Designing a minibinder for a nucleotidyltransferase domain-containing protein

The target is a nucleotidyltransferase domain-containing protein from Acidobacteriota.

Target sequence: MPAETYEKIVALCRKYRIRELSLFGSRVRGDFNDASDYDFLVDFFPDARIGLFEFSGIQIELQDMLGHRVDLVPKIGLKPIIKNRVLSEAKIIYEG

Starting binder sequence: MRIYVKVEGNNVILIIFDVRDPNLFEDLKEGAKELKGIFGNVEVSVERESEYTIVLTMRPFLPEGKEKYRRFLEVVKRELLNQ

Predicted structure:
């Protein structure tokens, strides 16, 4: 990941009070192509006020930075059937 | 619930049909106040077209803005349909 892009992601995380942002899925496993989506796992500080529009705004900003569709998943929204696999493969890219 | 995003003239529109959540309209109206603060150069309205139909309209003040708002509303649609 280019350093300029990473710095923008860090700034976004600070703006929205993200506590932890992780990459998972094909981009971490290495079974992606140039058209593959980015899958992010996000955890917010308890005092973050994140509604539908803020959450959607984070996704669109990440898509603009990365040039690919972004699927943003809240950590508390992980379905039990996939939770262990996602958490085991996730690579932390930001900790606030 | 069925959701469409469309561009009509200078308006970028999210139309929600078959609304069953009684709180959705007020939740969208309240959230939309933050959109004006977040995006700046846009007028936002949320209207109930019927008991079961909500229309959210974004009208950019600057002509280059429509594609940005269309892409944003496609993400909003995705989130609404996913829960």
């Amino acid at each position: 990941m280019p350093a300029e892009t990473y710095e923008k992601i860090v700034a976004l995380c600070r703006k929205y009070r993200i506590r932890e942002l992780s990459l998972f899925g094909s981009r971490v496993r290495g079974d992606f192509n140039d058209a593959s989506d980015y899958d992010f796992l996000v955890d917010f500080f308890p005092d973050a006020r994140i509604g539908l529009f803020e959450f959607s705004g984070i996704q669109i900003e990440l898509q603009d930075m990365l040039g690919h569709r972004v699927d943003l998943v809240p950590k508390i929204g992980l379905k039990p059937i996939i939770k262990n696999r996602v958490l085991s493969e996730a690579k932390i890219i930001y900790e606030g | 619930m069925r959701i469409y995003v469309k561009v009509e003239g200078n308006n970028v529109i999210l139309i929600i049909f078959d609304v069953r959540d009684p709180n959705l309209f007020e939740d969208l109206k309240e959230g939309a106040k933050e959109l004006k603060g977040i995006f700046g150069n846009v007028e936002v309205s949320v209207e109930r077209e019927s008991e079961y139909t909500i229309v959210l309209t974004m009208r950019p003040f600057l002509p280059e803005g429509k594609e940005k708002y269309r892409r944003f509303l496609e993400v909003v649609k995705r989130e609404l349909l996913n829960q």

All structures and binding effects described here come from computation, not measurement.

1. How do Pro22Glu and Gly31Thr together alter the predicted interaction with the target? It is greatly diminished against the reference, the best binder so far and here the starting sequence. Pro22 lies in a loop with no lasting target contact, while Gly31, in the first helix, just grazes the target's Phe53. The mutant has no reliable placement. Threonine may crowd Phe53, but neither mutation is tested alone.

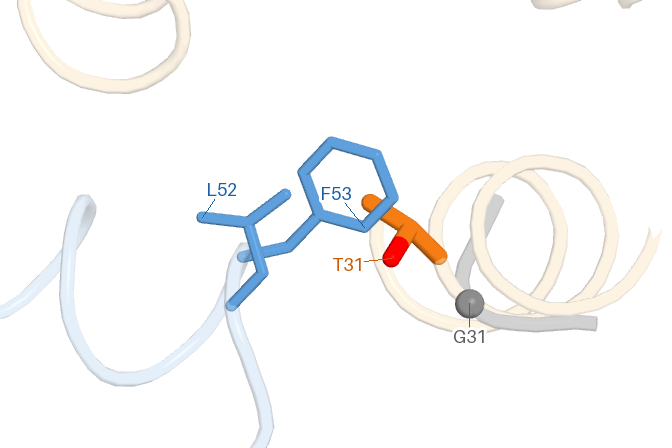
Gly31Thr overlaid on the reference pose near target Leu52 and Phe53, with the old side chain gray, the new one orange and the target's residues blue. Only one of the repeated predictions is pictured each time, with dashes for its possible hydrogen bonds; only those that persist from model to model count as bonds in the text.

2. Suppose Glu79Ile is present: is the binder predicted to be poorer? Yes, far poorer. In the second helix, Glu79 rests against the target's Leu52 and Phe55 and hydrogen-bonds to its Gln59. Isoleucine's side chain cannot make that bond, which may be why the mutant finds no dependable binding position.

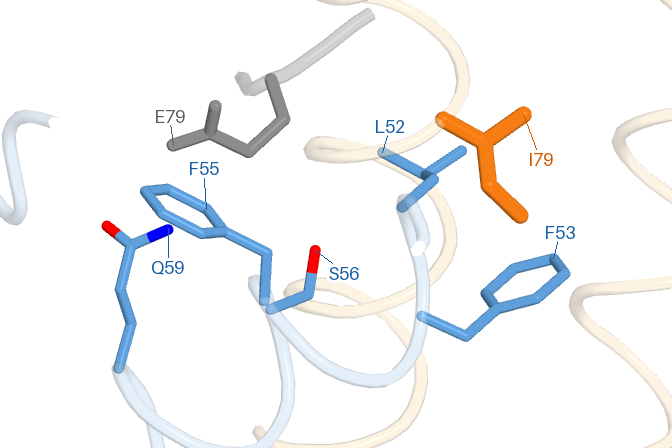
Glu79Ile overlaid on the reference pose near target Leu52, Phe55 and Gln59.

3. Do Val75His and Val76Trp enhance predicted binding? No, they reduce it sharply. In the second helix, Val75 touches the target's Ser56 and Gln59, and Val76 its Leu52 and Phe53. With two rings replacing these compact side chains, the binder's placement becomes uncertain. Crowding is plausible, though either mutation could be responsible.

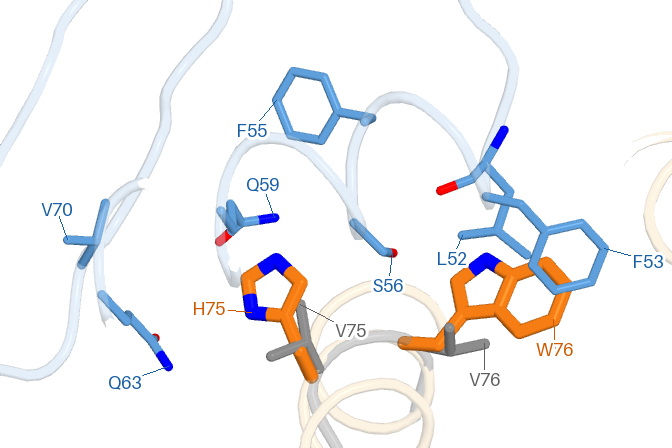
Val75His and Val76Trp overlaid on the reference pose near target Leu52, Phe53, Ser56 and Gln59.

4. Does Gly37Asp leave the predicted affinity intact? Yes, essentially intact. Neither residue at this first-helix position keeps contact with the target, so the added charge seems to matter little. The reference stays.

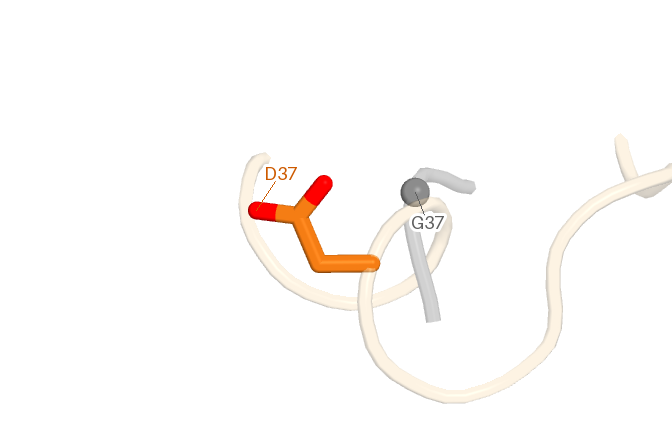
Gly37Asp, with no target residue close enough to draw.

5. What is the predicted binding consequence of Val76Ile? Decline, and a steep one. Isoleucine adds just one carbon where valine meets the target's Leu52 and Phe53, yet no trustworthy complex emerges. The site apparently demands a particular shape as well as hydrophobicity.

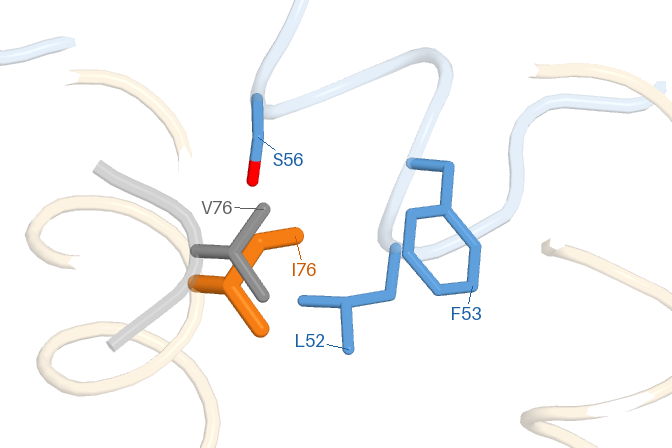
Val76Ile beside target Leu52, Phe53 and Ser56.

6. How do Arg71Asn and Val76Met alter the modelled interaction? It is much diminished. Arg71, in the second helix, leans on the target's Ile60 and forms a salt bridge with its Asp64. Asparagine is shorter and uncharged, while methionine reshapes the sensitive position 76. The mutant cannot be placed with confidence, and both changes are suspects.

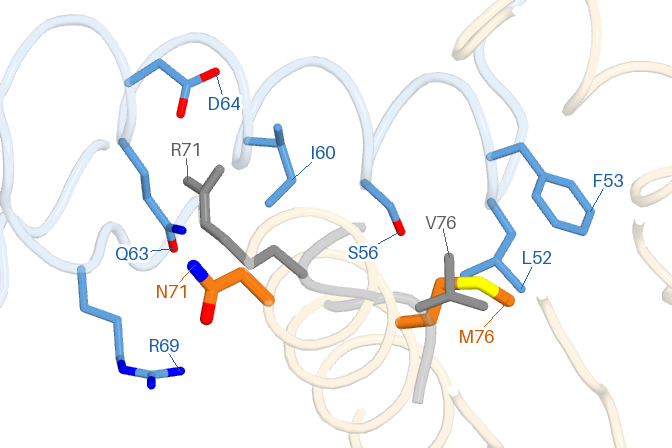
Arg71Asn and Val76Met near target Leu52, Phe53, Ile60 and Asp64.

7. Suppose the binder carries Ile16Leu: is it expected to bind more poorly? No, about as well as before. This second-strand position has no persistent target contact with either of these similar hydrophobic residues. The mutation is not kept.

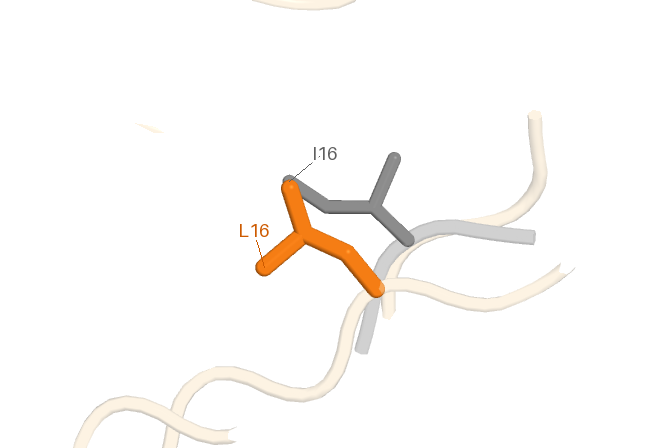
Ile16Leu, with no target residue within drawing range.

8. Do Gly65Lys and Val75Ile enhance predicted binding? Yes, they do. Both lie in the second helix, where position 65 stays clear of the target. Ile75 keeps valine's contacts with the target's Ser56 and Gln59 and also reaches its Ile60. Elsewhere, binder Lys68 gains contact with Ile60 and a salt bridge to target Asp64, and binder Glu34 settles against target Glu54. Fuller hydrophobic packing may help, as may replacing a flexible glycine in a helix, but the effects cannot be separated. This mutant becomes the reference.

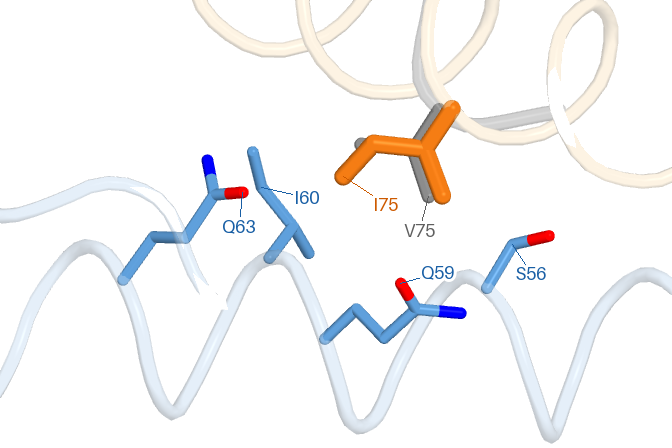
Val75Ile beside target Ser56, Gln59 and Ile60.

9. Does Leu35Ile leave the computed affinity intact? Yes, more or less. Both residues press against the target's Phe53 from the first helix, suggesting that either branched shape serves. The reference retains leucine.

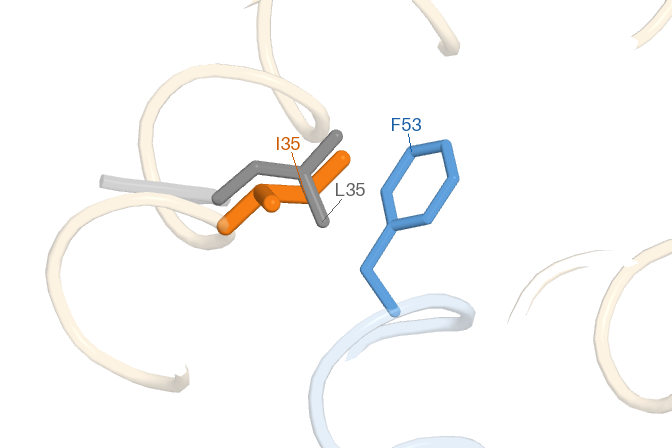
Leu35Ile beside target Phe53.

10. What verdict describes the predicted effect of Glu79Ile on the present reference? Decline. This time a complex is modelled, with Ile79 still touching the target's Leu52 and Phe55. However, the hydrogen bond to target Gln59 disappears, as does the one from binder Arg78. Hydrophobic contact apparently cannot replace these polar links.

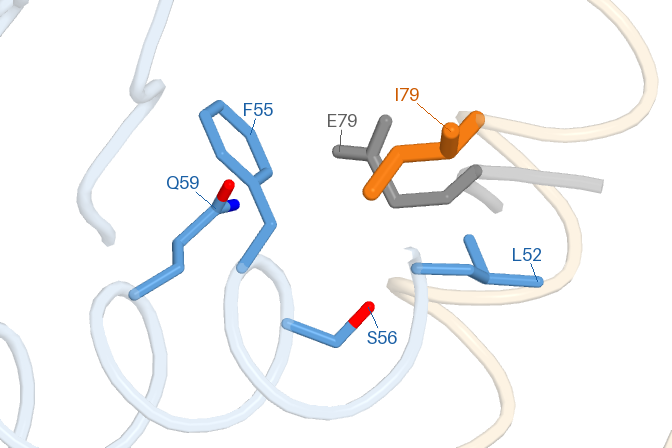
Glu79Ile beside target Leu52, Phe55 and Gln59.

11. How does Glu67Asp alter the predicted interaction? It is enhanced. The mutation shortens a second-helix side chain while keeping its negative charge. Neither version holds a contact with the target, so the contacts do not explain the gain. Asp67 joins the reference.

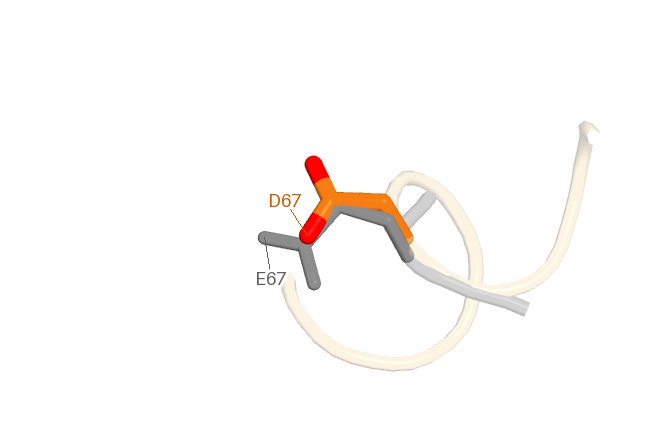
Glu67Asp, with no target residue near enough to show.

12. Suppose Glu34Lys and Ile38Phe are both present: is a poorer binder predicted? Yes, a poorer one. In the first helix, Lys34 turns a like-charge encounter with the target's Glu54 into a salt bridge. But whereas Ile38 touches the target's Phe53 and Glu54, Phe38 instead meets its Tyr16, Gly57 and Glu61. Losing the original packing may outweigh the charge pairing, though neither mutation is isolated.

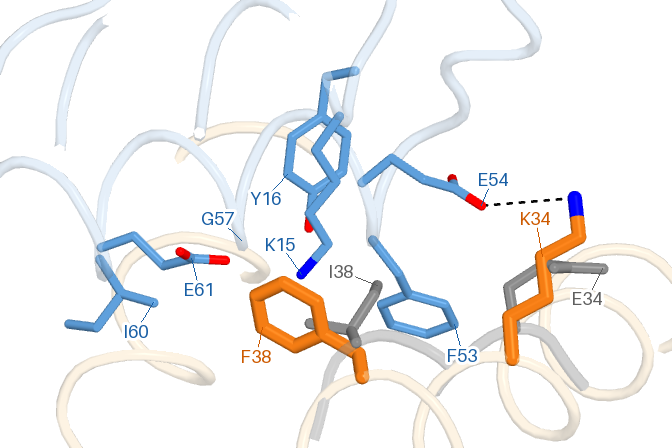
Glu34Lys and Ile38Phe near target Tyr16, Phe53, Glu54, Gly57 and Glu61.

13. Does Val76Tyr enhance modelled binding? No, it reduces binding. Tyrosine still contacts the target's Leu52 and Phe53, and binder Gln83 now reaches Leu52. However, binder Arg78 loses its hydrogen bond to the backbone of target Val70. The ring may shift the helix, again suggesting that valine's shape fits best.

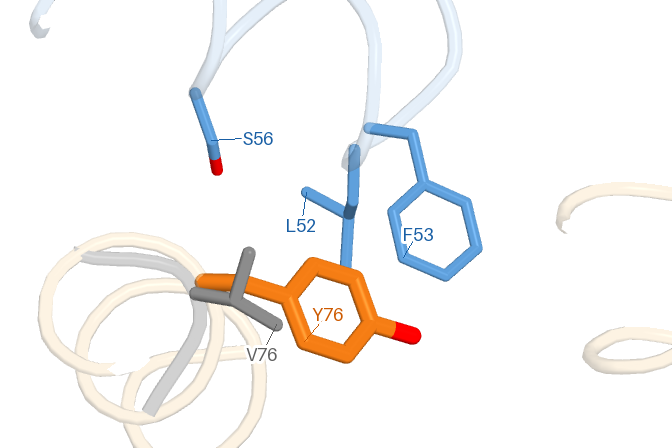
Val76Tyr beside target Leu52, Phe53 and Ser56.

14. Does Leu35Met leave the predicted affinity intact? No, affinity drops. Methionine still touches the target's Phe53, so the contacts alone give no explanation. Since leucine and isoleucine perform alike here, a branched side chain may fit better than a flexible, unbranched one.

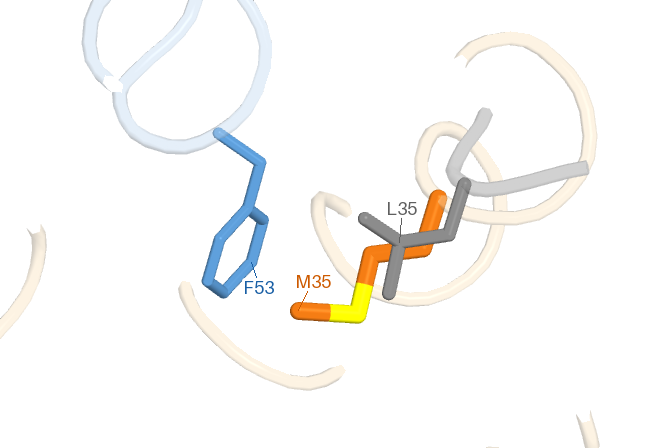
Leu35Met beside target Phe53.

15. What do Gly31Leu and Val76Ser do to predicted binding? Weaken it, and severely. Leucine adds bulk where glycine skims the target's Phe53, and serine removes hydrophobic surface facing its Leu52 and Phe53. No convincing binding arrangement remains, and either mutation could be the cause.

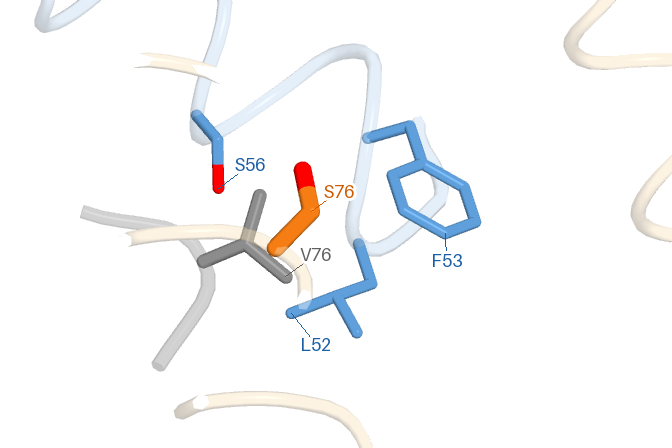
Val76Ser beside target Leu52, Phe53 and Ser56.

16. How do Leu28Met and Lys68Leu alter the computed interaction? It is diminished. Met28, in the first helix, keeps leucine's contact with the target's Phe53. Leu68 still touches target Ile60 but forfeits lysine's salt bridges to target Glu61 and Asp64. Binder Ile38 and Arg71 also lose their packing contacts. Binder Asp27 gains contact with target Gly51 and a hydrogen bond to the Leu52 backbone, but approaches the like-charged Glu54. The lost salt bridges are a plausible cause, although Met28 may contribute.

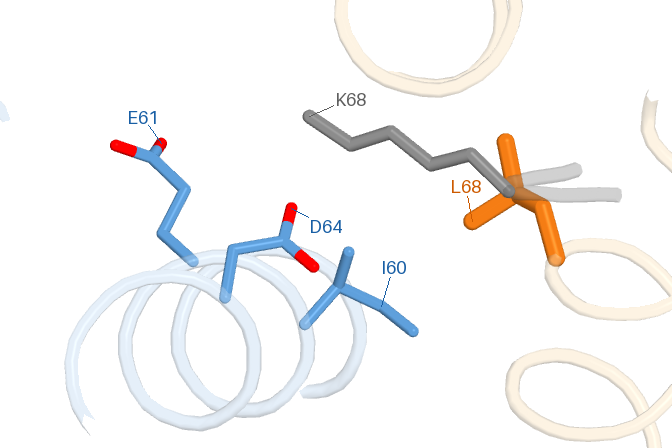
Lys68Leu beside target Ile60, Glu61 and Asp64.

17. Suppose Glu34Ser is present: is the binder expected to be poorer? No, better. Glu34 holds a negative charge against the target's Glu54, whereas serine forms a hydrogen bond with it. Trading repulsion for a small, neutral partner probably explains the gain. Ser34 enters the reference.

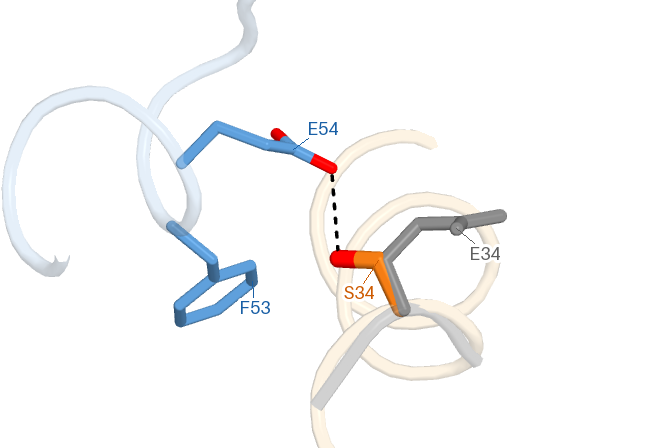
Glu34Ser beside target Phe53 and Glu54.

18. Do Lys29Arg and Asn41Gly enhance predicted binding? No, it is about the same. Position 29 in the first helix and position 41 in a loop have no sustained target contact before or after. Neither mutation is carried forward.

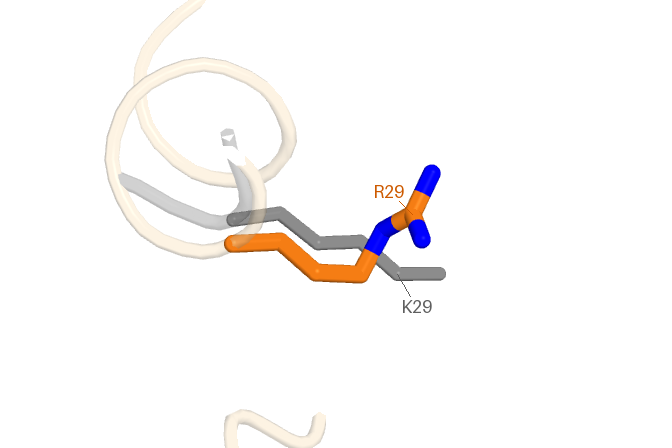
Lys29Arg, with no target residue close enough to draw.

19. Does Asn10Gln leave the expected affinity intact? Yes, essentially. Lengthening this loop side chain preserves its amide, and neither version engages the target. The reference is unchanged.

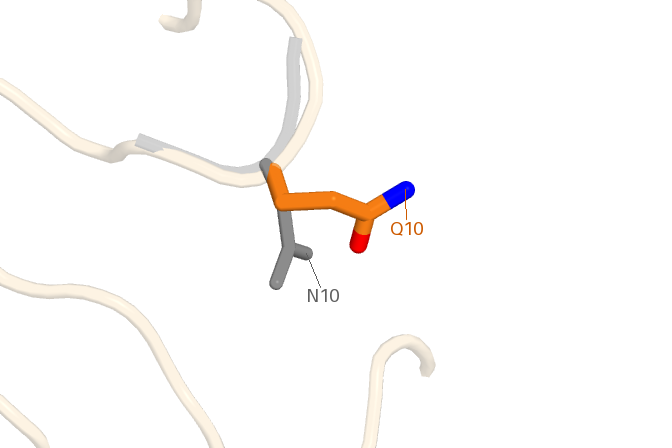
Asn10Gln, with no target residue within drawing range.

The best design overall is mutant 17, carrying Glu34Ser, Gly65Lys, Glu67Asp and Val75Ile. It is predicted to bind far better than the starting binder, with a confidently modelled interface.

Final binder sequence: MRIYVKVEGNNVILIIFDVRDPNLFEDLKEGAKSLKGIFGNVEVSVERESEYTIVLTMRPFLPEKKDKYRRFLEIVKRELLNQ

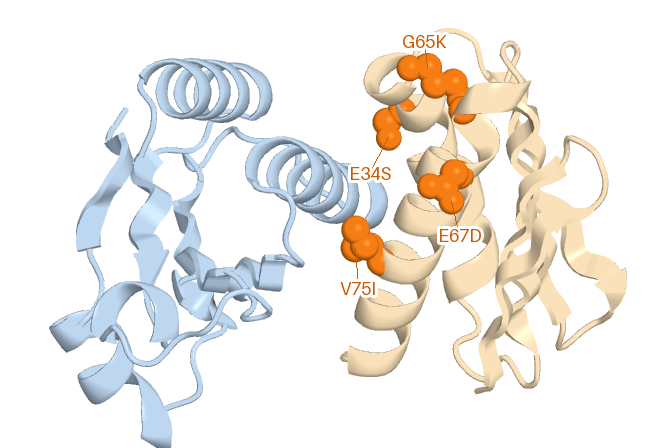
The final complex, with the target pale blue, the binder pale orange and side chains that differ from the start as orange spheres.

What does this target want from a binder? The predictions favor close hydrophobic packing around its helical residues Leu52 and Phe53. Binder Leu28, Leu35, Ile38, Leu56, Phe72 and Val76 surround Phe53, while Val76 and Leu80 cover Leu52. Valine is preferred at 76, and leucine or isoleucine at 35. Isoleucine at 75 extends the packing to target Ile60, though its benefit is seen only alongside Lys65.

Around this patch, the predictions favor matched polar partners: a small hydrogen-bonding serine at 34 for target Glu54, positive side chains at 68 and 71 for target Asp64, and Arg78 and Glu79 for target Gln59. Away from the interface, Asp67 helps for reasons the contacts do not reveal.

The same predictions argue against replacing Val76, putting methionine at 35, giving up the hydrogen bond at 79, or holding a negative charge against target Glu54. Enlarging Gly31 or Ile38 and removing the charge at 68 or 71 also look risky, although those changes are tested only alongside other mutations.